Student: The target is the SSB domain of Helicobacter pylori single-stranded DNA-binding protein: MFNKVIMVGRLTRNVELKYLPSGSAAATIGLATSRRFKKQDGTLGEEVCFIDARLFGRTAEIANQYLSKGSSVLIEGRLTYESWMDQTGKKNSRHTITADSLQFMD

The starting design is a 65-residue minibinder: GMSADEIVAAANRIFDRTYKEVDSPEIKRLIRERQRELNRQYTALANEGASEEELNEFFFEFFAQ

A model of the two together, with the target as the first chain:
């Protein structure tokens, strides 16, 4: 089994930092990246991807200290499926990146 | 923030780590092919005197593929 995500993207919002009961830091960052390509009719196309990433420990603290909306990062991790039941009883799900490393590009 | 050289170094460490995580020879080969392409394109742009902003744009385009 193999699950690896490598992404260069920009933060869509400021870092959301919290501390777990263990005392360890956890953070969520919103990321956007886009791909530009030439369509068969010769016009330019663009695909935008929005995805949240989960950061833990020292990486989370450093991200909160140095990153803000618009910051550029190189992130490496794995794709994670999250699911939950909302207050109306509806099942919700999304994919996030669970980060192993994060590099600041700005 | 990190310089473009530092970003390339970080990307190469990621590729090297990913290569070691994979058992499939075919997937290992694809990882090395992508890594060589990163380094080739980066070196070409750096030798042409690309600015830090231009090199960062290259990283955005490269990893969006």
């Amino acid at each position: 089994m193999f699950n690896k995500v490598i992404m260069v993207g920009r933060l869509t919002r400021n870092v959301e930092l919290k501390y777990l009961p263990s005392g360890s830091a956890a953070a969520t960052i919103g990321l956007a990246t886009s791909r530009r390509f030439k369509k068969q009719d010769g016009t330019l196309g663009e695909e935008v991807c929005f995805i949240d990433a989960r950061l833990f420990g020292r990486t989370a603290e450093i991200a909160n200290q140095y990153l803000s909306k618009g910051s550029s990062v190189l992130i490496e991790g794995r794709l994670t499926y999250e699911s939950w039941m909302d207050q109306t009883g509806k099942k919700n799900s999304r994919h996030t990146i669970t980060a192993d490393s994060l590099q600041f590009m700005d | 923030g990190m310089s473009a050289d530092e970003i390339v170094a970080a990307a190469n460490r990621i590729f090297d780590r990913t290569y070691k995580e994979v058992d499939s020879p075919e997937i290992k080969r694809l990882i090395r092919e992508r890594q060589r392409e990163l380094n080739r394109q980066y070196t070409a742009l750096a030798n042409e005197g690309a600015s830090e902003e231009e090199l960062n744009e290259f990283f955005f385009e490269f990893f969006a593929q």

How does it sit?

Tutor: All structures and binding effects here are computed predictions, not laboratory measurements. Binder helices 1 and 3 lie against the target's strands, with I14, F60 and F63 covering a hydrophobic patch around target I6, V8 and L74. Salt bridges reach target K4, E76 and R36, and the binder's N-terminus makes backbone hydrogen bonds with target F104 and D106.

Student: Trial 1 swaps M2N and F63M into the binder. M2 touches target Q103 and F104; F63 touches target I6 and V8. What happens to engagement?

Tutor: Probably no change, so the start remains the running best. N2 adds hydrogen bonds while M63 loses target I6, perhaps an even trade.

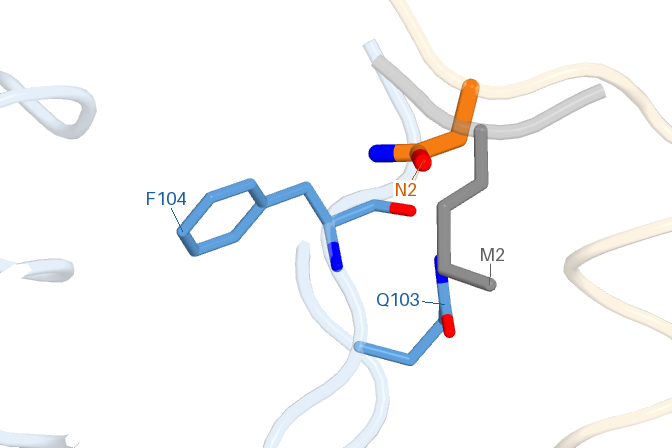
M2N beside target Q103 and F104, with the old side chain gray, the new orange and target residues blue. In every panel, a dashed line is a polar contact in that particular model; the description keeps to bonds found in a majority of the models.

Student: Trial 2 makes R17E, T18L, R34M and F63L. R17 pairs with target E76, T18 touches target F2 and K4, F63 covers the patch, and R34 has no steady contact. More or less stable?

Tutor: Far less stable, by prediction, with no reliable placement. E17 may repel target E76, though no swap is isolated.

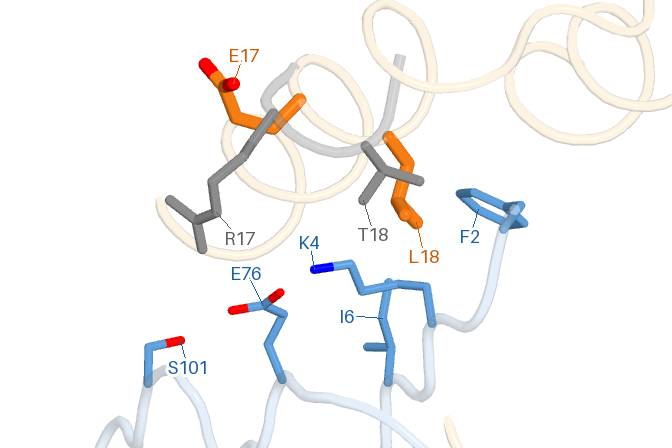
T18L and R17E with target F2, K4, I6, E76 and S101.

Student: Trial 3 makes A11I in helix 1 and V22S in the following loop. A11 grazes target L74; V22 touches target F2. Your verdict?

Tutor: Favourable; predicted binding goes up, and both swaps carry forward. I11 rests on target L74, plausibly filling a gap, while binder I27 and I31 join S22 around target F2. Either swap could be responsible.

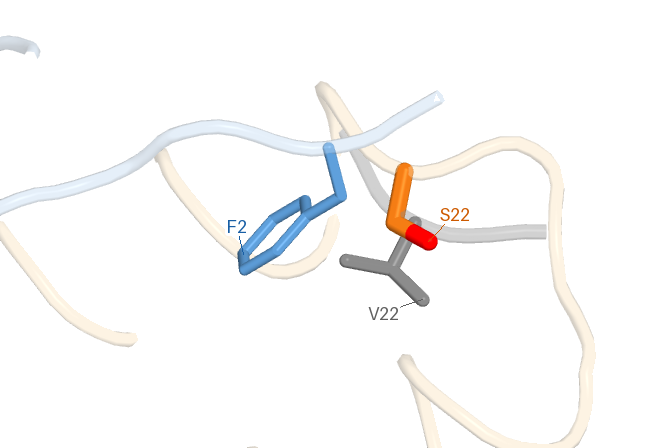
V22S beside target F2.

Student: Trial 4 makes D16Q, off the interface, and N56F in helix 3, where N56 brushes target M105. What follows for engagement?

Tutor: No change is predicted, so neither stays. F56 leans on target M105, but binder I31 leaves target F2, possibly offsetting that.

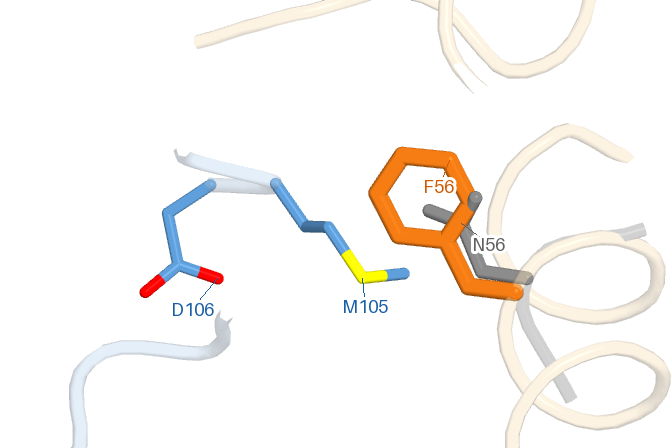
N56F with target M105 and D106.

Student: Trial 5 makes I7L, S22Y, I31F and F60V. I7 touches target M105, S22 and I31 target F2, and F60 target V8, G9, R10 and S72. How stable is the complex?

Tutor: Much less stable in the model, which finds no dependable pose. Valine may be too small to replace F60's broad ring, but the other swaps could also contribute.

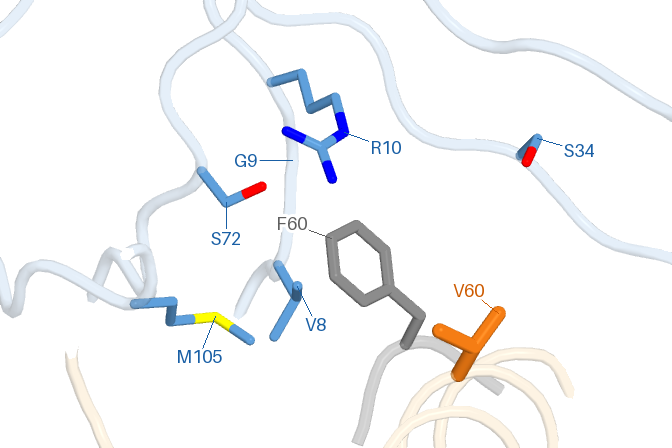
F60V with target V8, G9, R10, S34, S72 and M105.

Student: Trial 6 makes I7F, I27F, F63W and A64Q, at positions touching target M105, F2, the I6/V8 pair and R35, respectively. What verdict?

Tutor: Very unfavourable; predicted binding drops sharply, and the placement is uncertain. Every side chain grows, so crowding is plausible.

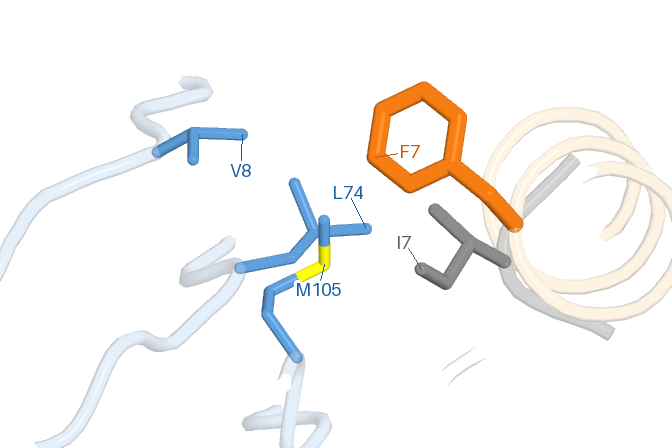
I7F with target V8, L74 and M105.

Student: Trial 7 brings M2N and F63M to the running best, where M2 touches target Q103 and F63 target I6 and V8. And engagement?

Tutor: It is predicted to be stronger, and both are kept. N2 hydrogen-bonds to target F104's backbone. Unlike in trial 1, flexible M63 holds both target I6 and V8, which may explain the difference.

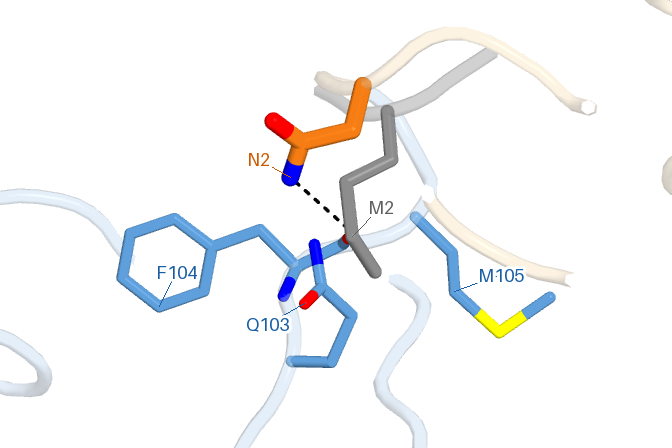
M2N with target Q103, F104 and M105.

Student: Trial 8 makes F59L and M63W in helix 3. F59 touches target M105, and M63 target I6 and V8. Would stability rise or fall?

Tutor: It is expected to fall. L59 hardly reaches target M105. W63 keeps its partners, but N-terminal hydrogen bonds and I11's contact with target L74 disappear, suggesting the binder shifts.

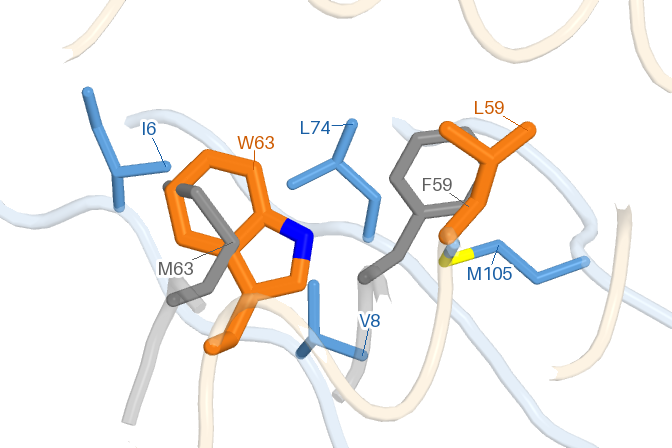
M63W and F59L with target I6, V8, L74 and M105.

Student: Trial 9 makes A46E, off the interface in helix 2, and N56F. N56 now hydrogen-bonds to target M105's backbone. How do you judge it?

Tutor: Neutral; predicted binding is flat, and neither stays. F56 lies against target M105 and D106, apparently exchanging a hydrogen bond for comparable packing.

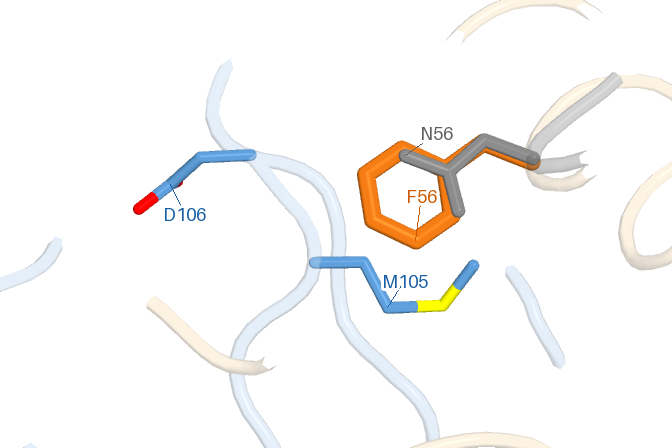
N56F beside target M105 and D106.

Student: Trial 10 combines S24N, Q41R, A46E and N56F. Only N56 has a steady partner, target M105. Your prediction for engagement?

Tutor: Probably no change, so the running best stands. F56 meets target M105, and the others remain out of contact, which may be why they add nothing evident.

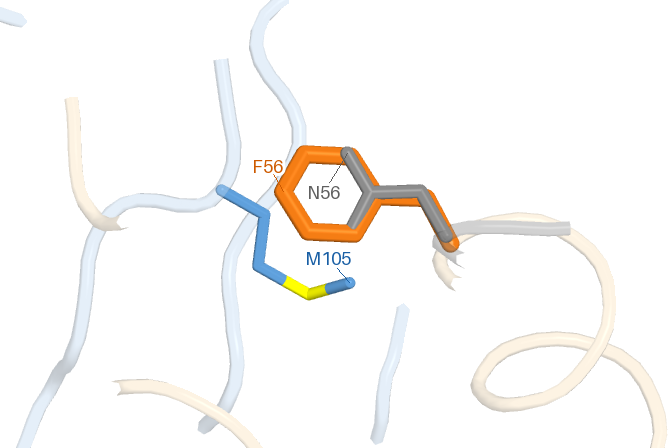
N56F beside target M105.

Student: Trial 11 pairs T43L, at a noncontacting helix 2 position, with N56F, again replacing that backbone bond. More or less stable?

Tutor: Less stable, as modelled. F56 touches target M105, and binder G1 loses its backbone bond to target D106. Earlier neutral results with N56F cast suspicion on T43L, but L43 has no steady contact to explain it.

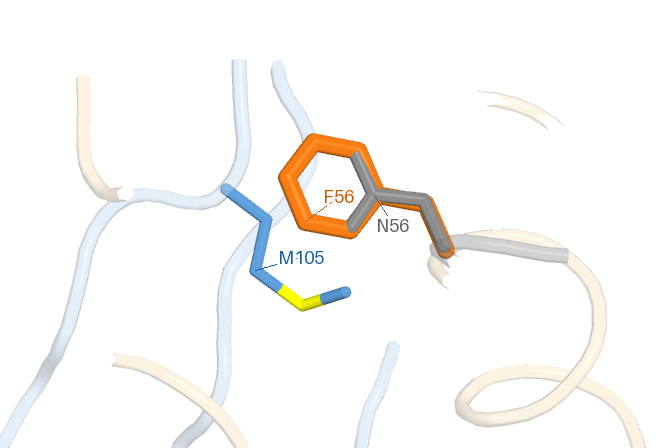
N56F with target M105.

Student: Trial 12 makes just S24N, in a noncontacting loop, and N56F, beside target M105. The verdict?

Tutor: Neutral; computed binding is level, so neither is kept. F56 again meets target M105, while gains elsewhere may balance E61's lost salt bridge to target R36.

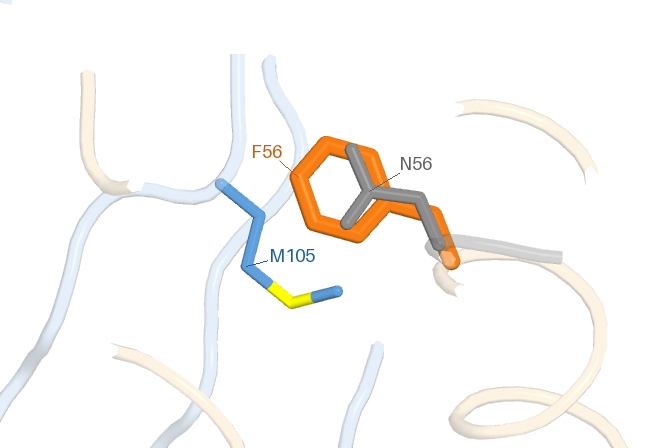
N56F next to target M105.

Student: Trial 13 makes N2M and I11A. N2 bonds to target F104's backbone, and I11 touches target L74. What becomes of engagement?

Tutor: It is predicted to weaken. M2 lies against target Q103 and F104 without that bond, and A11 scarcely reaches target L74. Either loss could matter.

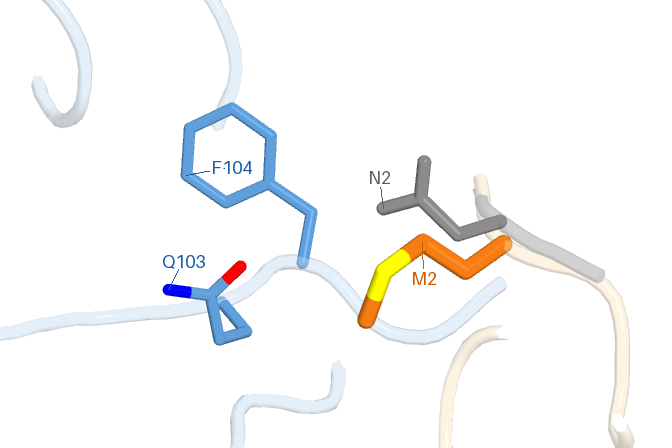
N2M with target Q103 and F104.

Student: Trial 14 makes S22L and F60Y. S22 touches target F2; F60 covers target V8, G9, R10 and S72. How does stability respond?

Tutor: The modelled complex is far less stable, with no trustworthy pose. Tyrosine's hydroxyl may fit poorly against the strand, or leucine may disturb the loop.

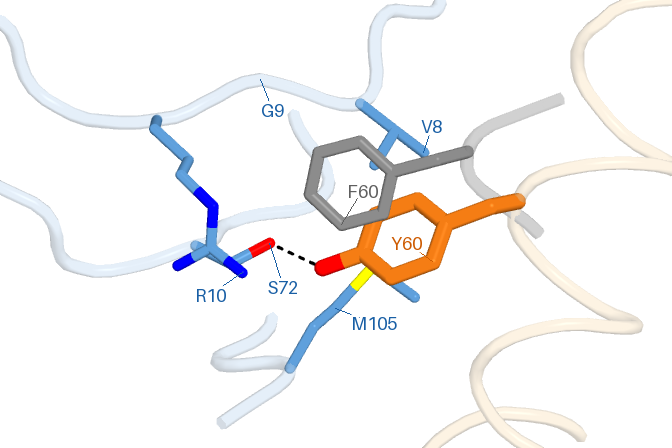
F60Y with target V8, G9, R10, S72 and M105.

Student: Trial 15 makes D16Q, L30E, A46E and N56F. Only N56 steadily contacts the target, at M105. Your verdict?

Tutor: Favourable; predicted binding rises, and all four carry forward. F56 sits on target M105, and N2 gains a backbone-to-backbone bond with target F104. Only L30E, in helix 2, is previously untried. It may help indirectly, but it isn't isolated, and the contacts don't clearly explain the gain.

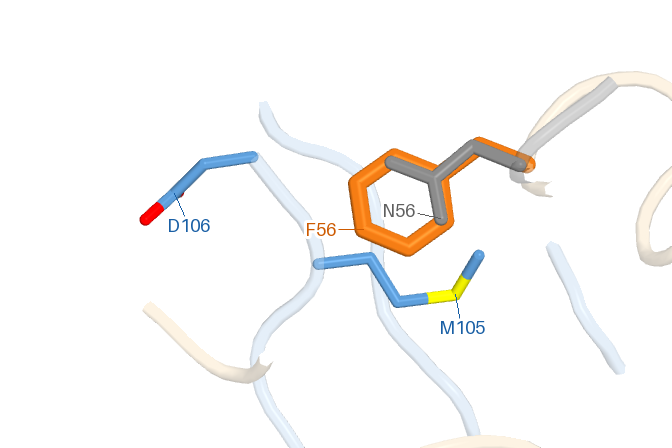
N56F alongside target M105 and D106.

Student: Trial 16 makes N2L, I7V, R17K and I27E. N2 bonds to target Q103 and F104; the others meet target M105, E76 and F2, respectively. What do you expect for engagement?

Tutor: Much weaker predicted engagement. Those partners remain, but L2 cannot make side-chain hydrogen bonds, and E27 puts a charge against target F2's nonpolar ring. Both are plausible costs.

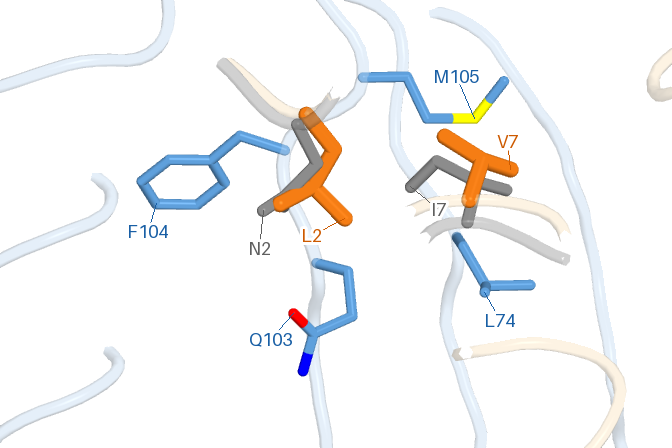
N2L and I7V with target L74, Q103, F104 and M105.

Student: Trial 17 makes T18F and I27V. Both old residues touch target F2, and T18 also target K4. More or less stable?

Tutor: Far less stable, in the prediction. F18 additionally reaches target V5, I6 and E76, yet binder A10 and F15 lose their contacts. The ring may displace helix 1, or the shorter V27 may cover target F2 less well.

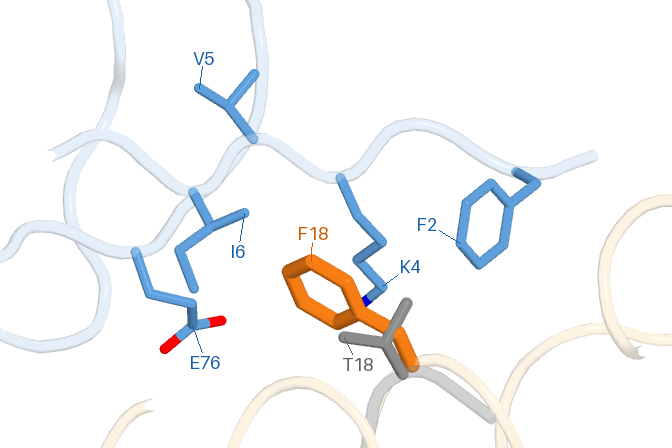
T18F with target F2, K4, V5, I6 and E76.

Student: Trial 18 makes I27E and M63I. I27 touches target F2, and M63 target I6 and V8. How do you rate it?

Tutor: Strongly unfavourable; expected binding falls steeply. Both keep their partners and I63 adds target M7, but binder E61 and A64 lose target R36 and R35. Charge beside target F2 is again suspect, as is isoleucine's branched shape at 63.

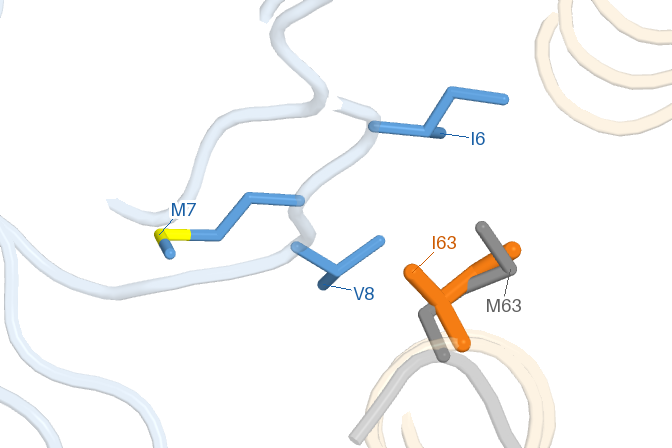
M63I with target I6, M7 and V8.

Student: Trial 19 makes N2M, V8D, I11A and K20R. N2 bonds to target Q103 and F104, and I11 touches target L74; binder V8 and K20 lack steady contacts. What happens to engagement?

Tutor: It is predicted to be far weaker, with no convincing placement. This repeats trial 13's reversions, and aspartate might also destabilize helix 1.

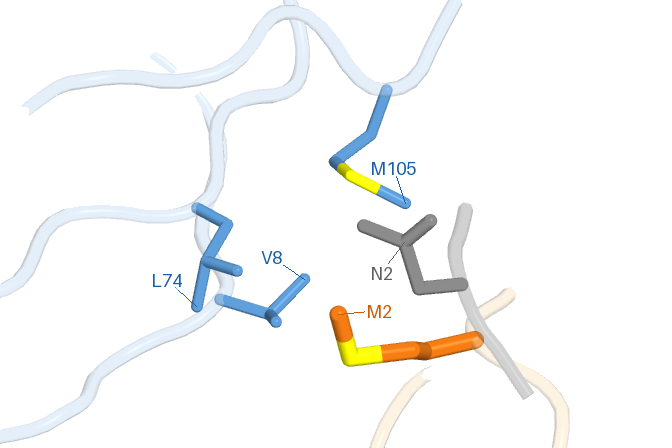
N2M, with the old binder overlaid on the new pose, and target V8, L74 and M105.

Student: Which design is best overall?

Tutor: Trial 15's, carrying M2N, A11I, D16Q, V22S, L30E, A46E, N56F and F63M: GNSADEIVAAINRIFQRTYKESDSPEIKREIRERQRELNRQYTALENEGASEEELFEFFFEFMAQ

Its predicted binding is far better than the start's, with moderate confidence in the interface.

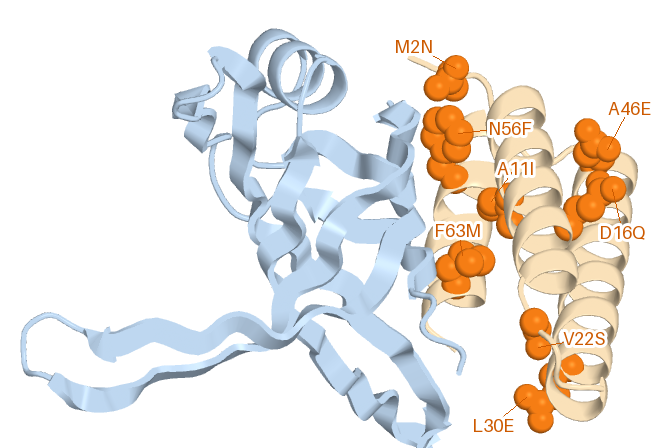
The final complex, with the target pale blue, the binder pale orange and side chains differing from the start as orange spheres.

Student: What does this target want from a binder?

Tutor: The predictions favour fitted hydrophobic side chains across its strands: I11 and I14 on target L74, flexible M63 on target I6 and V8, F60 over target V8 to R10, and I7 and F59 on target M105. At the edges they favour hydrogen-bonding N2 beside target F104, small T18 and S22 with nonpolar I27 around target F2, and R17, E21 and E61 pairing with target E76, K4 and R36.

They disfavour designs that put a negative charge at binder 17 or 27, add bulk at 18 or 22, place tryptophan at 63, or replace F60. Those swaps come in combinations, so individual blame remains an inference.